# Reading a nanobody interface with a DUF2190 protein

The starting design is a nanobody set against a DUF2190 domain-containing protein from Corynebacterium. Its CDR1 and CDR2 loops meet target loops, while CDR3 rests against strands and neighboring loop residues.

Target sequence: MSAINIVTERGPRTFKAVKDIKGGQIVMAGDGGVEPATADAEKVIGVAITDGGPQTAPEDNNLVVQKPEHVAVAYSGMEVYLETTAQLTFGDKVGADAEGKAKAYSAGSVVGVVTDQAPSATRALVRLD

Starting nanobody: QVQLVESGGGLVQAGGSLRLSCAASGFTEDPDEEAWYRQAPGKEREWVAAISYDGKITRYADSVKGRFTISRDNAKNTVYLQMNSLKPEDTAVYYCNVIQGLSPLREEHYWGQGTQVTVSA

Predicted structure:
């Protein structure tokens, strides 16, 4: 076979959100779906690019707008901007921090690598693993 | 439509102080971060200091820690860089930078025109 199917050119994949998730958060495996990653999370799935969360059972007369139950999740090969808890540098390995934010890798899943040559103090462009 | 206007640069003797200002206008949503960069002749532009829009997070390059202070005045939509104990090595054009995150897939950078700071020995 002379060609390889390039999986990284596919769009984000959808997962059920088992807790409230905001776009830009690193997410990890939870019970029946994904949730915001914790510090040094070991089961990182990717980065949410949309908001989502569990549906609240409405009262009969409740008219609140429901949030989506599922989130689109970017994964390996995609580049996303992540909020950081500390200044990162081009080429740093990235790990999860609290509330699905990013830090320099210390433990858990390697989330990706910084590909921004001049990351800001609060965000970094990361190519996901 | 977005405008960033730096002011406060000039010539100062070593050990002196200057305060740079960056007045911002034309944003439709609040930015995420404001920063100062500088570029000396023959060198690459380097990051100096940054502040989050809510003012709660500040960061400084090691070369300026303890000498420079970044702050913002939300009522005037203006970011300041107080530069104390200036050294000849601080001589550069200083640029204001604003970052606005549009989504996890995209962010936008806006730059001012720069203001010259010259520190004489």
């Amino acid at each position: 076979m002379s060609a390889i199917n390039i999986v990284t050119e596919r769009g984000p994949r959808t997962f059920k959100a088992v807790k409230d998730i905001k776009g830009g958060q690193i997410v990890m495996a939870g019970d029946g779906g994904v949730e915001p990653a914790t510090a040094d999370a070991e089961k990182v799935i990717g980065v949410a690019i949309t908001d989502g969360g569990p549906q609240t059972a409405p009262e009969d007369n409740n008219l609140v707008v429901q949030k989506p139950e599922h989130v689109a999740v970017a994964y390996s090969g995609m580049e996303v901007y992540l909020e950081t808890t500390a200044q990162l540098t081009f080429g740093d390995k990235v790990g999860a921090d609290a509330e699905g934010k990013a830090k320099a890798y210390s433990a858990g899943s390697v989330v990706g690598v910084v590909t921004d040559q001049a990351p800001s103090a609060t965000r970094a462009l990361v190519r996901l693993d | 439509q977005v405008q960033l206007v730096e002011s406060g640069g000039g010539l100062v003797q070593a050990g002196g102080s200057l305060r740079l200002s960056c007045a911002a206008s034309g944003f439709t949503e609040d930015p995420d971060e404001e920063a100062w960069y500088r570029q000396a002749p023959g060198k690459e532009r380097e990051w100096v200091a940054a502040i989050s829009y809510d003012g709660k997070i500040t960061r400084y390059a090691d070369s300026v820690k303890g000498r420079f202070t970044i702050s913002r005045d939300n009522a005037k939509n203006t970011v300041y860089l107080q530069m104390n104990s200036l050294k000849p090595e601080d001589t550069a054009v200083y640029y204001c930078n604003v970052i606005q995150g549009l989504s996890p897939l995209r962010e936008e950078h806006y730059w001012g025109q720069g203001t010259q700071v010259t520190v004489s020995a």

Binder Glu33 and Arg59 form hydrogen bonds to the target loops, and Pro104, Leu105 and Glu107 supply the main CDR3 contacts. Numbering is sequential along each chain, not an antibody scheme. Each effect comes from comparing modelled interfaces, so structures and outcomes alike are computed rather than measured. All mutations are in the binder, and each variant is compared with the parent sequence, the best design so far.

## 1. Glu33Phe and Pro104Tyr

Glu33 hydrogen-bonds to the target's Ser120–Thr122 loop, while Pro104 touches target Gly23, Gly24 and Ile49 and pairs backbones with Tyr81. What happens when both become aromatic?

Prediction: The pair is computed to be strongly unfavorable, and no reliable pose emerges. Phenylalanine cannot make glutamate's hydrogen bonds, which may contribute.

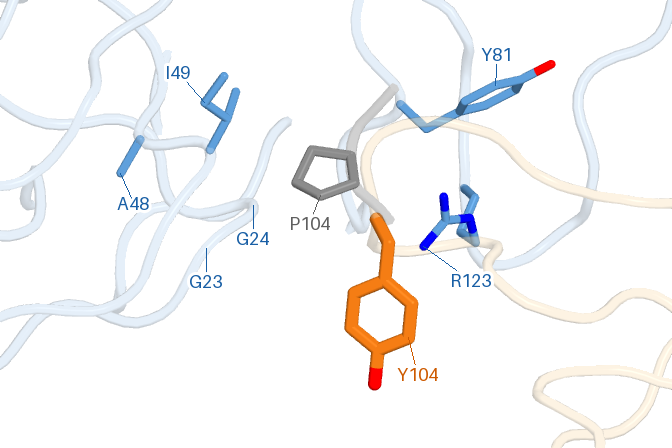
Pro104Tyr laid onto the parent's pose, with the old side chain gray, the new one orange and target residues, including Ile49 and Tyr81, blue. Only one of the repeated predictions is pictured each time, with dashes for its possible hydrogen bonds; the text counts only contacts that most of the models share.

## 2. Pro104Trp

How does tryptophan fare in place of the proline beside target Gly23, Gly24 and Ile49?

Prediction: In this parent sequence, it is computed to be unfavorable. The binder's placement is uncertain, leaving no contacts to explain why.

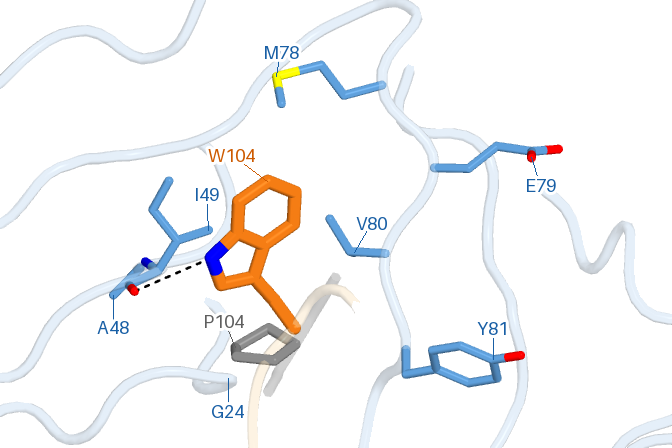
Pro104Trp beside target Gly24, Ile49 and Tyr81.

## 3. Glu33Gln and Gly101Val

Glu33 bonds to target Ser120 and Thr122, and CDR3's Gly101 grazes target Arg123. What follows from an amide and a branched side chain, respectively?

Prediction: Together they are computed to be unfavorable, without a dependable pose. Glutamine can still hydrogen-bond, so the lost charge may matter, though valine's effect cannot be separated.

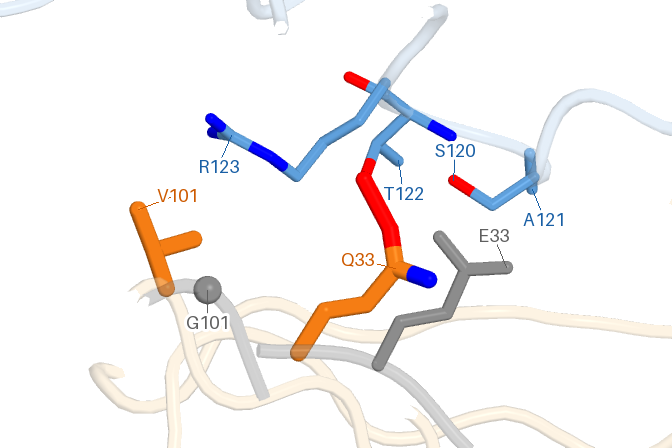
Glu33Gln and Gly101Val near target Ser120 through Arg123.

## 4. Glu33Tyr and Gly101Ser

What if the same two positions, facing target Ser120 through Arg123, both carry hydroxyl groups?

Prediction: This variant is computed to be highly unfavorable and cannot be placed reliably. Tyrosine's distant hydroxyl may be a poor substitute for the carboxylate.

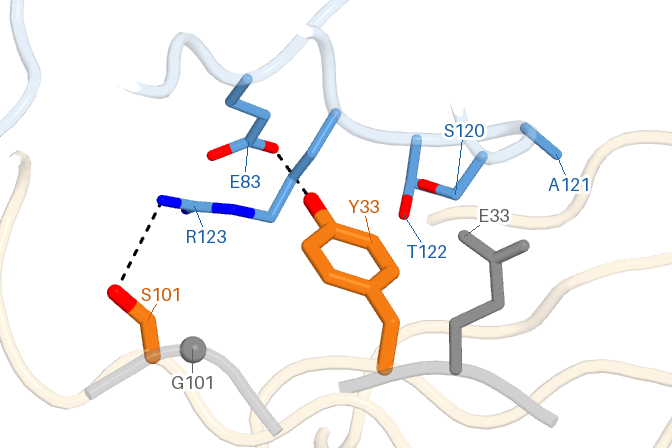
Glu33Tyr and Gly101Ser near target Glu83, Ser120 and Arg123.

## 5. Glu33Trp and Pro104Leu

Glu33 meets target Ser120 and Thr122, and Pro104 meets target Ile49. How do larger hydrophobic residues compare?

Prediction: The combination is computed to be strongly unfavorable. No clear pose results, possibly because the acid's hydrogen bonds are gone.

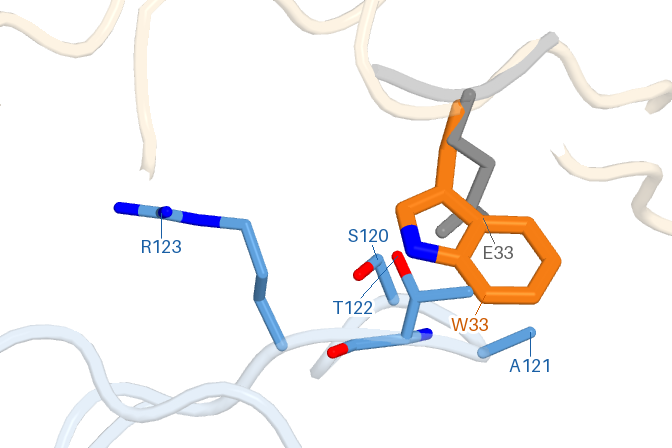
Glu33Trp overlaid on the parent's pose, by target Ser120 through Arg123.

## 6. Glu107Val

Glu107 lies against target Tyr81 and forms a salt bridge with Arg123. What does valine do here?

Prediction: Its effect is computed to be roughly neutral, and the parent sequence stays. Val107 keeps the Tyr81 contact without the salt bridge, while binder Glu33 and Arg59 gain packing against target Ser120 and Gln87, respectively. The bridge appears dispensable.

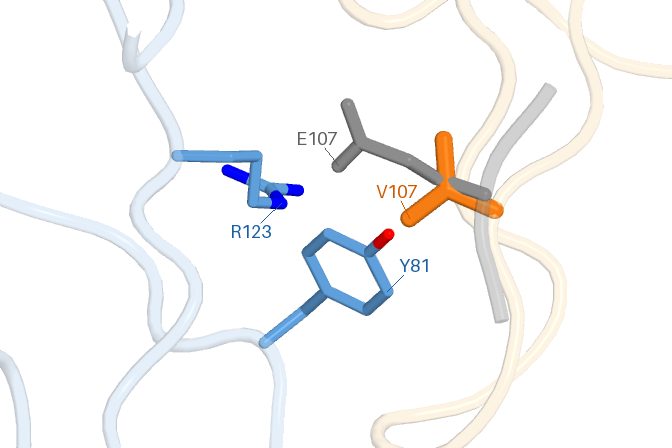
Glu107Val beside target Tyr81 and Arg123.

## 7. Glu33Ile

Glu33 bonds to the target's Ser120 and Thr122 side chains and the Ala121 and Thr122 backbone. How does isoleucine compare?

Prediction: This single mutation is computed to be strongly unfavorable, leaving the pose unresolved. The loop's hydroxyls and backbone amides probably need a hydrogen-bond acceptor.

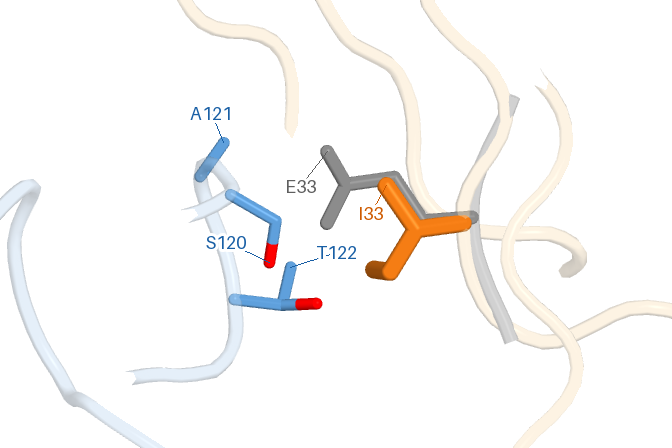
Glu33Ile laid onto the parent's pose, by target Ser120, Ala121 and Thr122.

## 8. Pro104Ser and Arg106Thr

Pro104 covers target Gly23, Gly24 and Ile49, whereas Arg106 only brushes Tyr81 and Arg123. What do small polar residues bring?

Prediction: They are computed to be highly unfavorable, with no trustworthy placement. Reduced nonpolar contact at 104 is one possible cause.

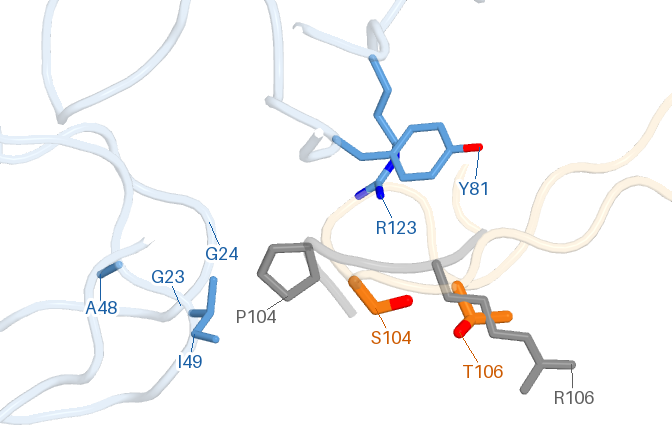
Pro104Ser and Arg106Thr overlaid on the parent's pose, near target Ile49, Tyr81 and Arg123.

## 9. Gly101Thr and Pro104Gln

Gly101 skims target Arg123, and Pro104 sits against target Ile49. What happens with larger polar residues at both?

Prediction: The result is computed to be strongly unfavorable. Glutamine may suit the Ile49 patch poorly, but without a reliable pose the cause remains open.

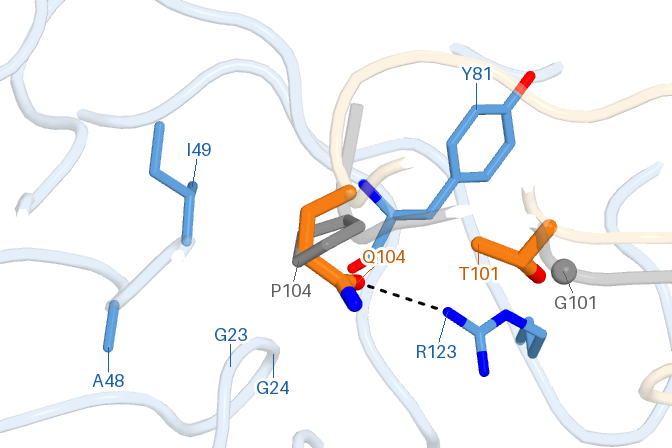
Pro104Gln and Gly101Thr near target Gly24, Ile49 and Arg123.

## 10. Leu105Lys

Leu105 rests on target Ile49. What is the effect of a positive charge here?

Prediction: Lysine is computed to be highly unfavorable, and the pose becomes uncertain. A nonpolar surface probably cannot repay the cost of stripping water from its charge.

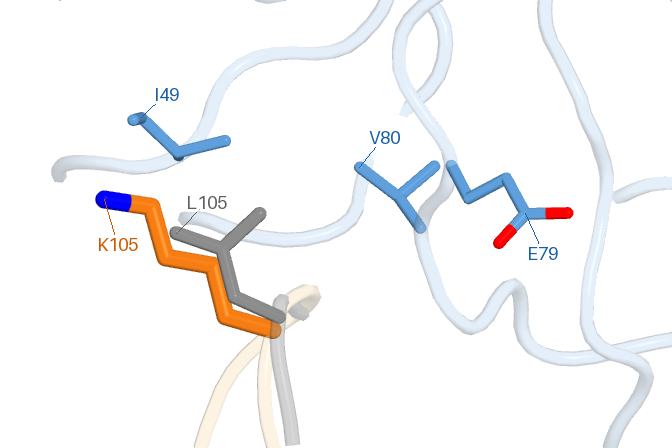
Leu105Lys beside target Ile49, Glu79 and Val80.

## 11. Ile57Leu and Gly101Phe

CDR2's Ile57 just reaches target Thr122, and Gly101 just reaches target Arg123. How do leucine and phenylalanine fare?

Prediction: The pair is computed to be strongly favorable and enters the parent sequence. Leu57 contacts target Thr85, Ala121 and Thr122, and Phe101 lies against Tyr81 and Arg123. Binder Trp47 gains contact with target Pro119, among other additions, while binder Glu107 loses its salt bridge. Both mutations plausibly fill unused space, though neither can be credited alone.

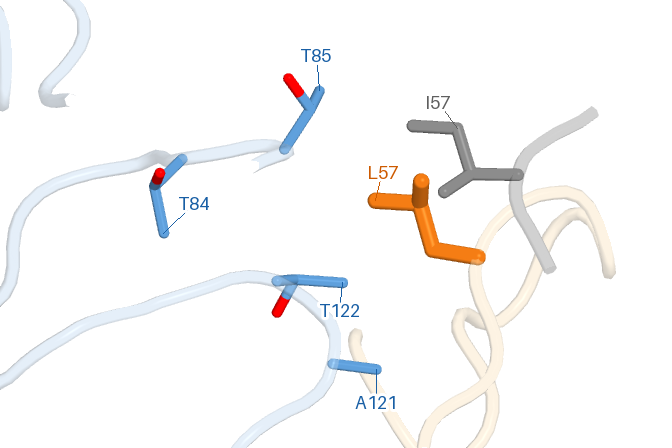
Ile57Leu beside target Thr85, Ala121 and Thr122.

## 12. Ser52Lys and Phe101Thr

CDR2's Ser52 lightly touches target Ala121 and Thr122, while Phe101 covers Tyr81 and Arg123. What changes with lysine and threonine?

Prediction: This variant is computed to be strongly unfavorable. The pose shifts, Lys52 forms a salt bridge with target Glu83, and Thr101 hydrogen-bonds to Arg123 but leaves Tyr81. Lys52 also sits near the positive Arg123, and binder Glu33 loses packing. Repulsion and lost contact may outweigh the new bonds.

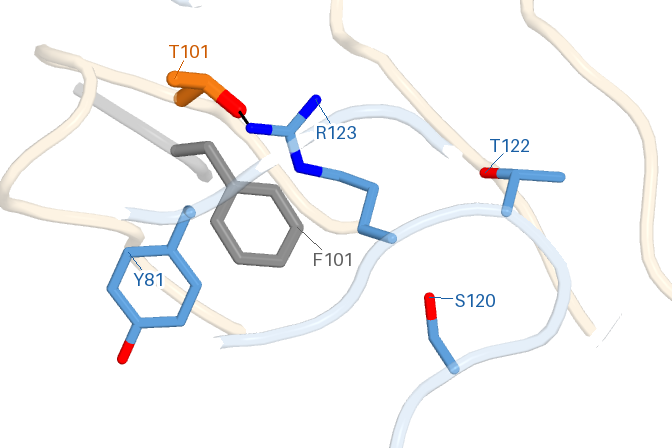
Phe101Thr beside target Tyr81 and Arg123.

## 13. Glu33Asp

Glu33 holds the target's Ser120–Thr122 loop through hydrogen bonds and packing. What if the acid is one carbon shorter?

Prediction: Aspartate is computed to be favorable and is carried forward. It keeps the hydrogen bonds and adds packing against Thr122. Binder Tyr37 and Trp47 now reach target Ala118, and binder Ala50 reaches Ser120, suggesting that the shorter acid draws the surfaces together.

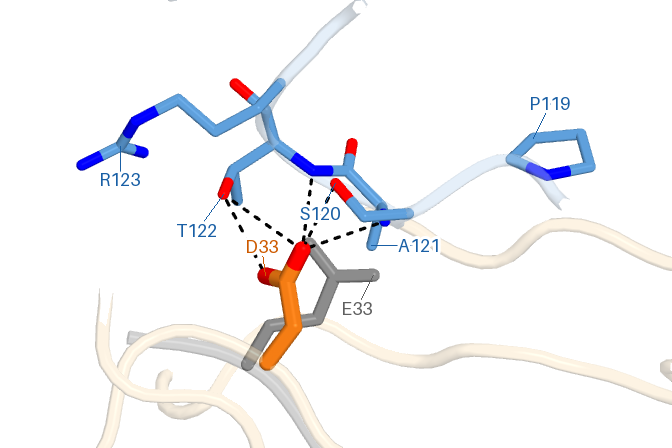
Glu33Asp beside target Pro119 through Arg123.

## 14. Phe101Leu and Leu105Ile

Phe101 now touches target Tyr81, Ser120 and Arg123, and Leu105 touches Ile49. How do other hydrophobic shapes compare?

Prediction: These swaps are computed to be unfavorable. Leu101 keeps Tyr81 and Arg123 but loses Ser120, and Ile105 only grazes Ile49 and its surroundings. Binder Asp33 also loses its bond to the target's Ala121 backbone. Shape seems to matter alongside hydrophobicity.

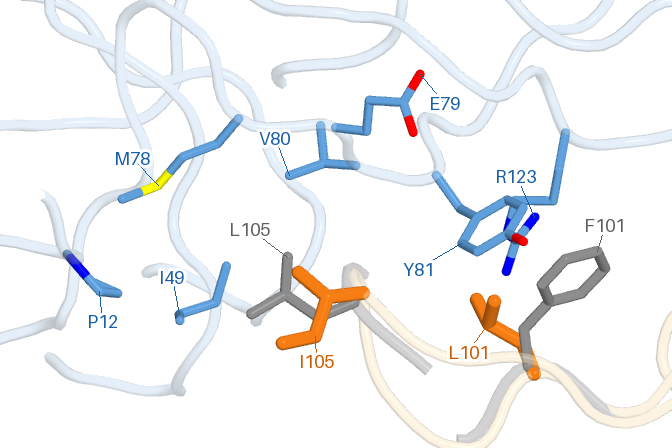
Phe101Leu and Leu105Ile near target Ile49, Tyr81 and Arg123.

## 15. Pro104Trp and Leu105Phe

Pro104 contacts target Gly24 and Ile49, and Leu105 shares Ile49. What do two adjacent aromatic rings do?

Prediction: Together they are computed to be favorable, and both join the parent sequence. Trp104 keeps proline's contacts, including the backbone bond to target Tyr81, and adds Gly23, Glu83 and Arg123. Phe105 spreads across target Ile49, Ala74, Met78 and Val80, probably burying more nonpolar surface. Pro104Trp alone was unfavorable, so its effect may depend on Phe105 or the intervening mutations, or Phe105 may supply the gain.

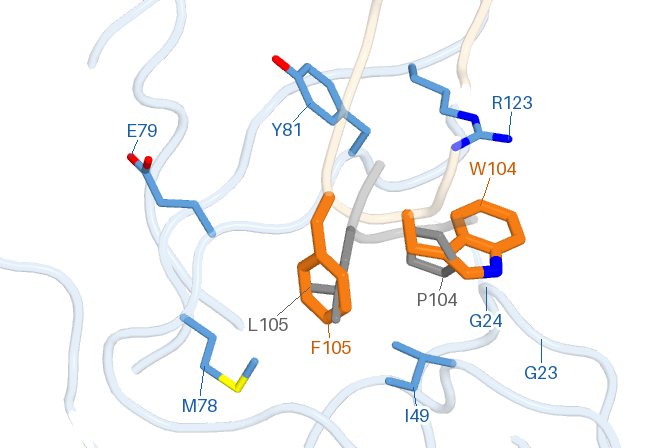
Pro104Trp and Leu105Phe near target Ile49, Met78 and Tyr81.

## 16. Asp33Asn and Arg59Trp

Asp33 grips the target's Ser120–Thr122 loop, and Arg59 bonds to the backbone of target Thr85, Ala86 and Ala121. What if both lose their charge?

Prediction: The change is computed to be highly unfavorable, with no settled pose. Either hydrogen-bond network could be disrupted.

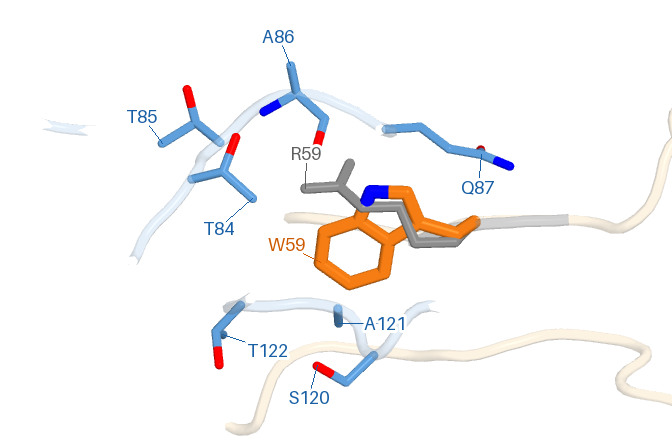
Arg59Trp laid onto the parent's pose, by target Thr85, Ala86, Gln87 and Ala121.

## 17. Phe105Asn

Phe105 lies across target Ile49, Ala74, Met78 and Val80. How does a small amide fare there?

Prediction: Asparagine is computed to be unfavorable. It merely brushes target Glu79 and Tyr81, and binder Trp104 loses contact with target Gly23 and Gly24. Polar bonds regained elsewhere apparently cannot replace the hydrophobic packing.

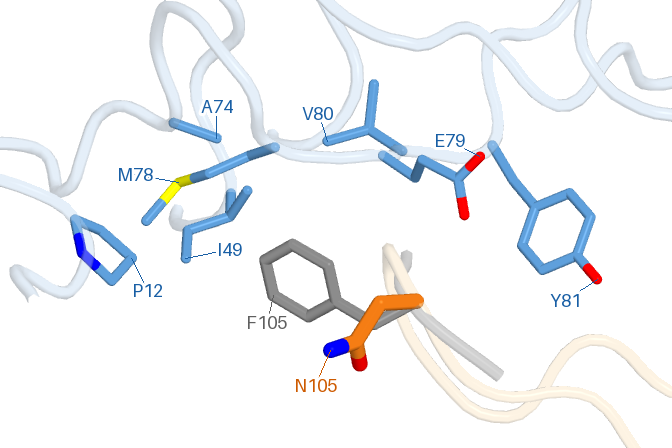
Phe105Asn beside target Ile49, Ala74, Met78 and Val80.

## What this target wants

The best design carries Glu33Asp, Ile57Leu, Gly101Phe, Pro104Trp and Leu105Phe. It is computed to be strongly favorable relative to the start, with a confidently predicted interface.

Final nanobody: QVQLVESGGGLVQAGGSLRLSCAASGFTEDPDDEAWYRQAPGKEREWVAAISYDGKLTRYADSVKGRFTISRDNAKNTVYLQMNSLKPEDTAVYYCNVIQFLSWFREEHYWGQGTQVTVSA

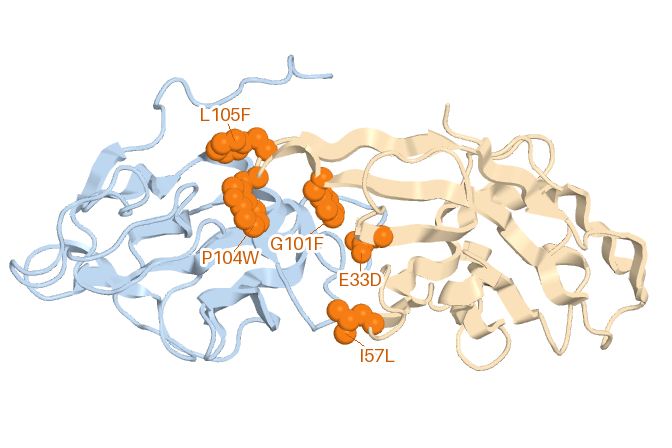
The final complex, with the target pale blue, the binder pale orange and side chains that differ from the start as orange spheres.

The predictions favor an acid at binder position 33, preferably aspartate, facing the target's Ser120–Thr122 loop. Around it, the best design has Leu57 for packing, Arg59 for hydrogen bonds to the target backbone, and framework Tyr37 and Trp47 against target Ala118.

In CDR3, they favor phenylalanine at 101 against target Tyr81 and Arg123, and another at 105 on the hydrophobic patch around target Ile49. Tryptophan at 104 is supported only in combination, and the gains from Leu57 and Phe101 were never separated. The salt bridge from binder Glu107 appears optional.

They weigh against removing the acid at 33 or placing polar or charged residues at 105. Lysine at 52, tryptophan at 59, and serine or glutamine at 104 also look risky, although each appeared only alongside another mutation.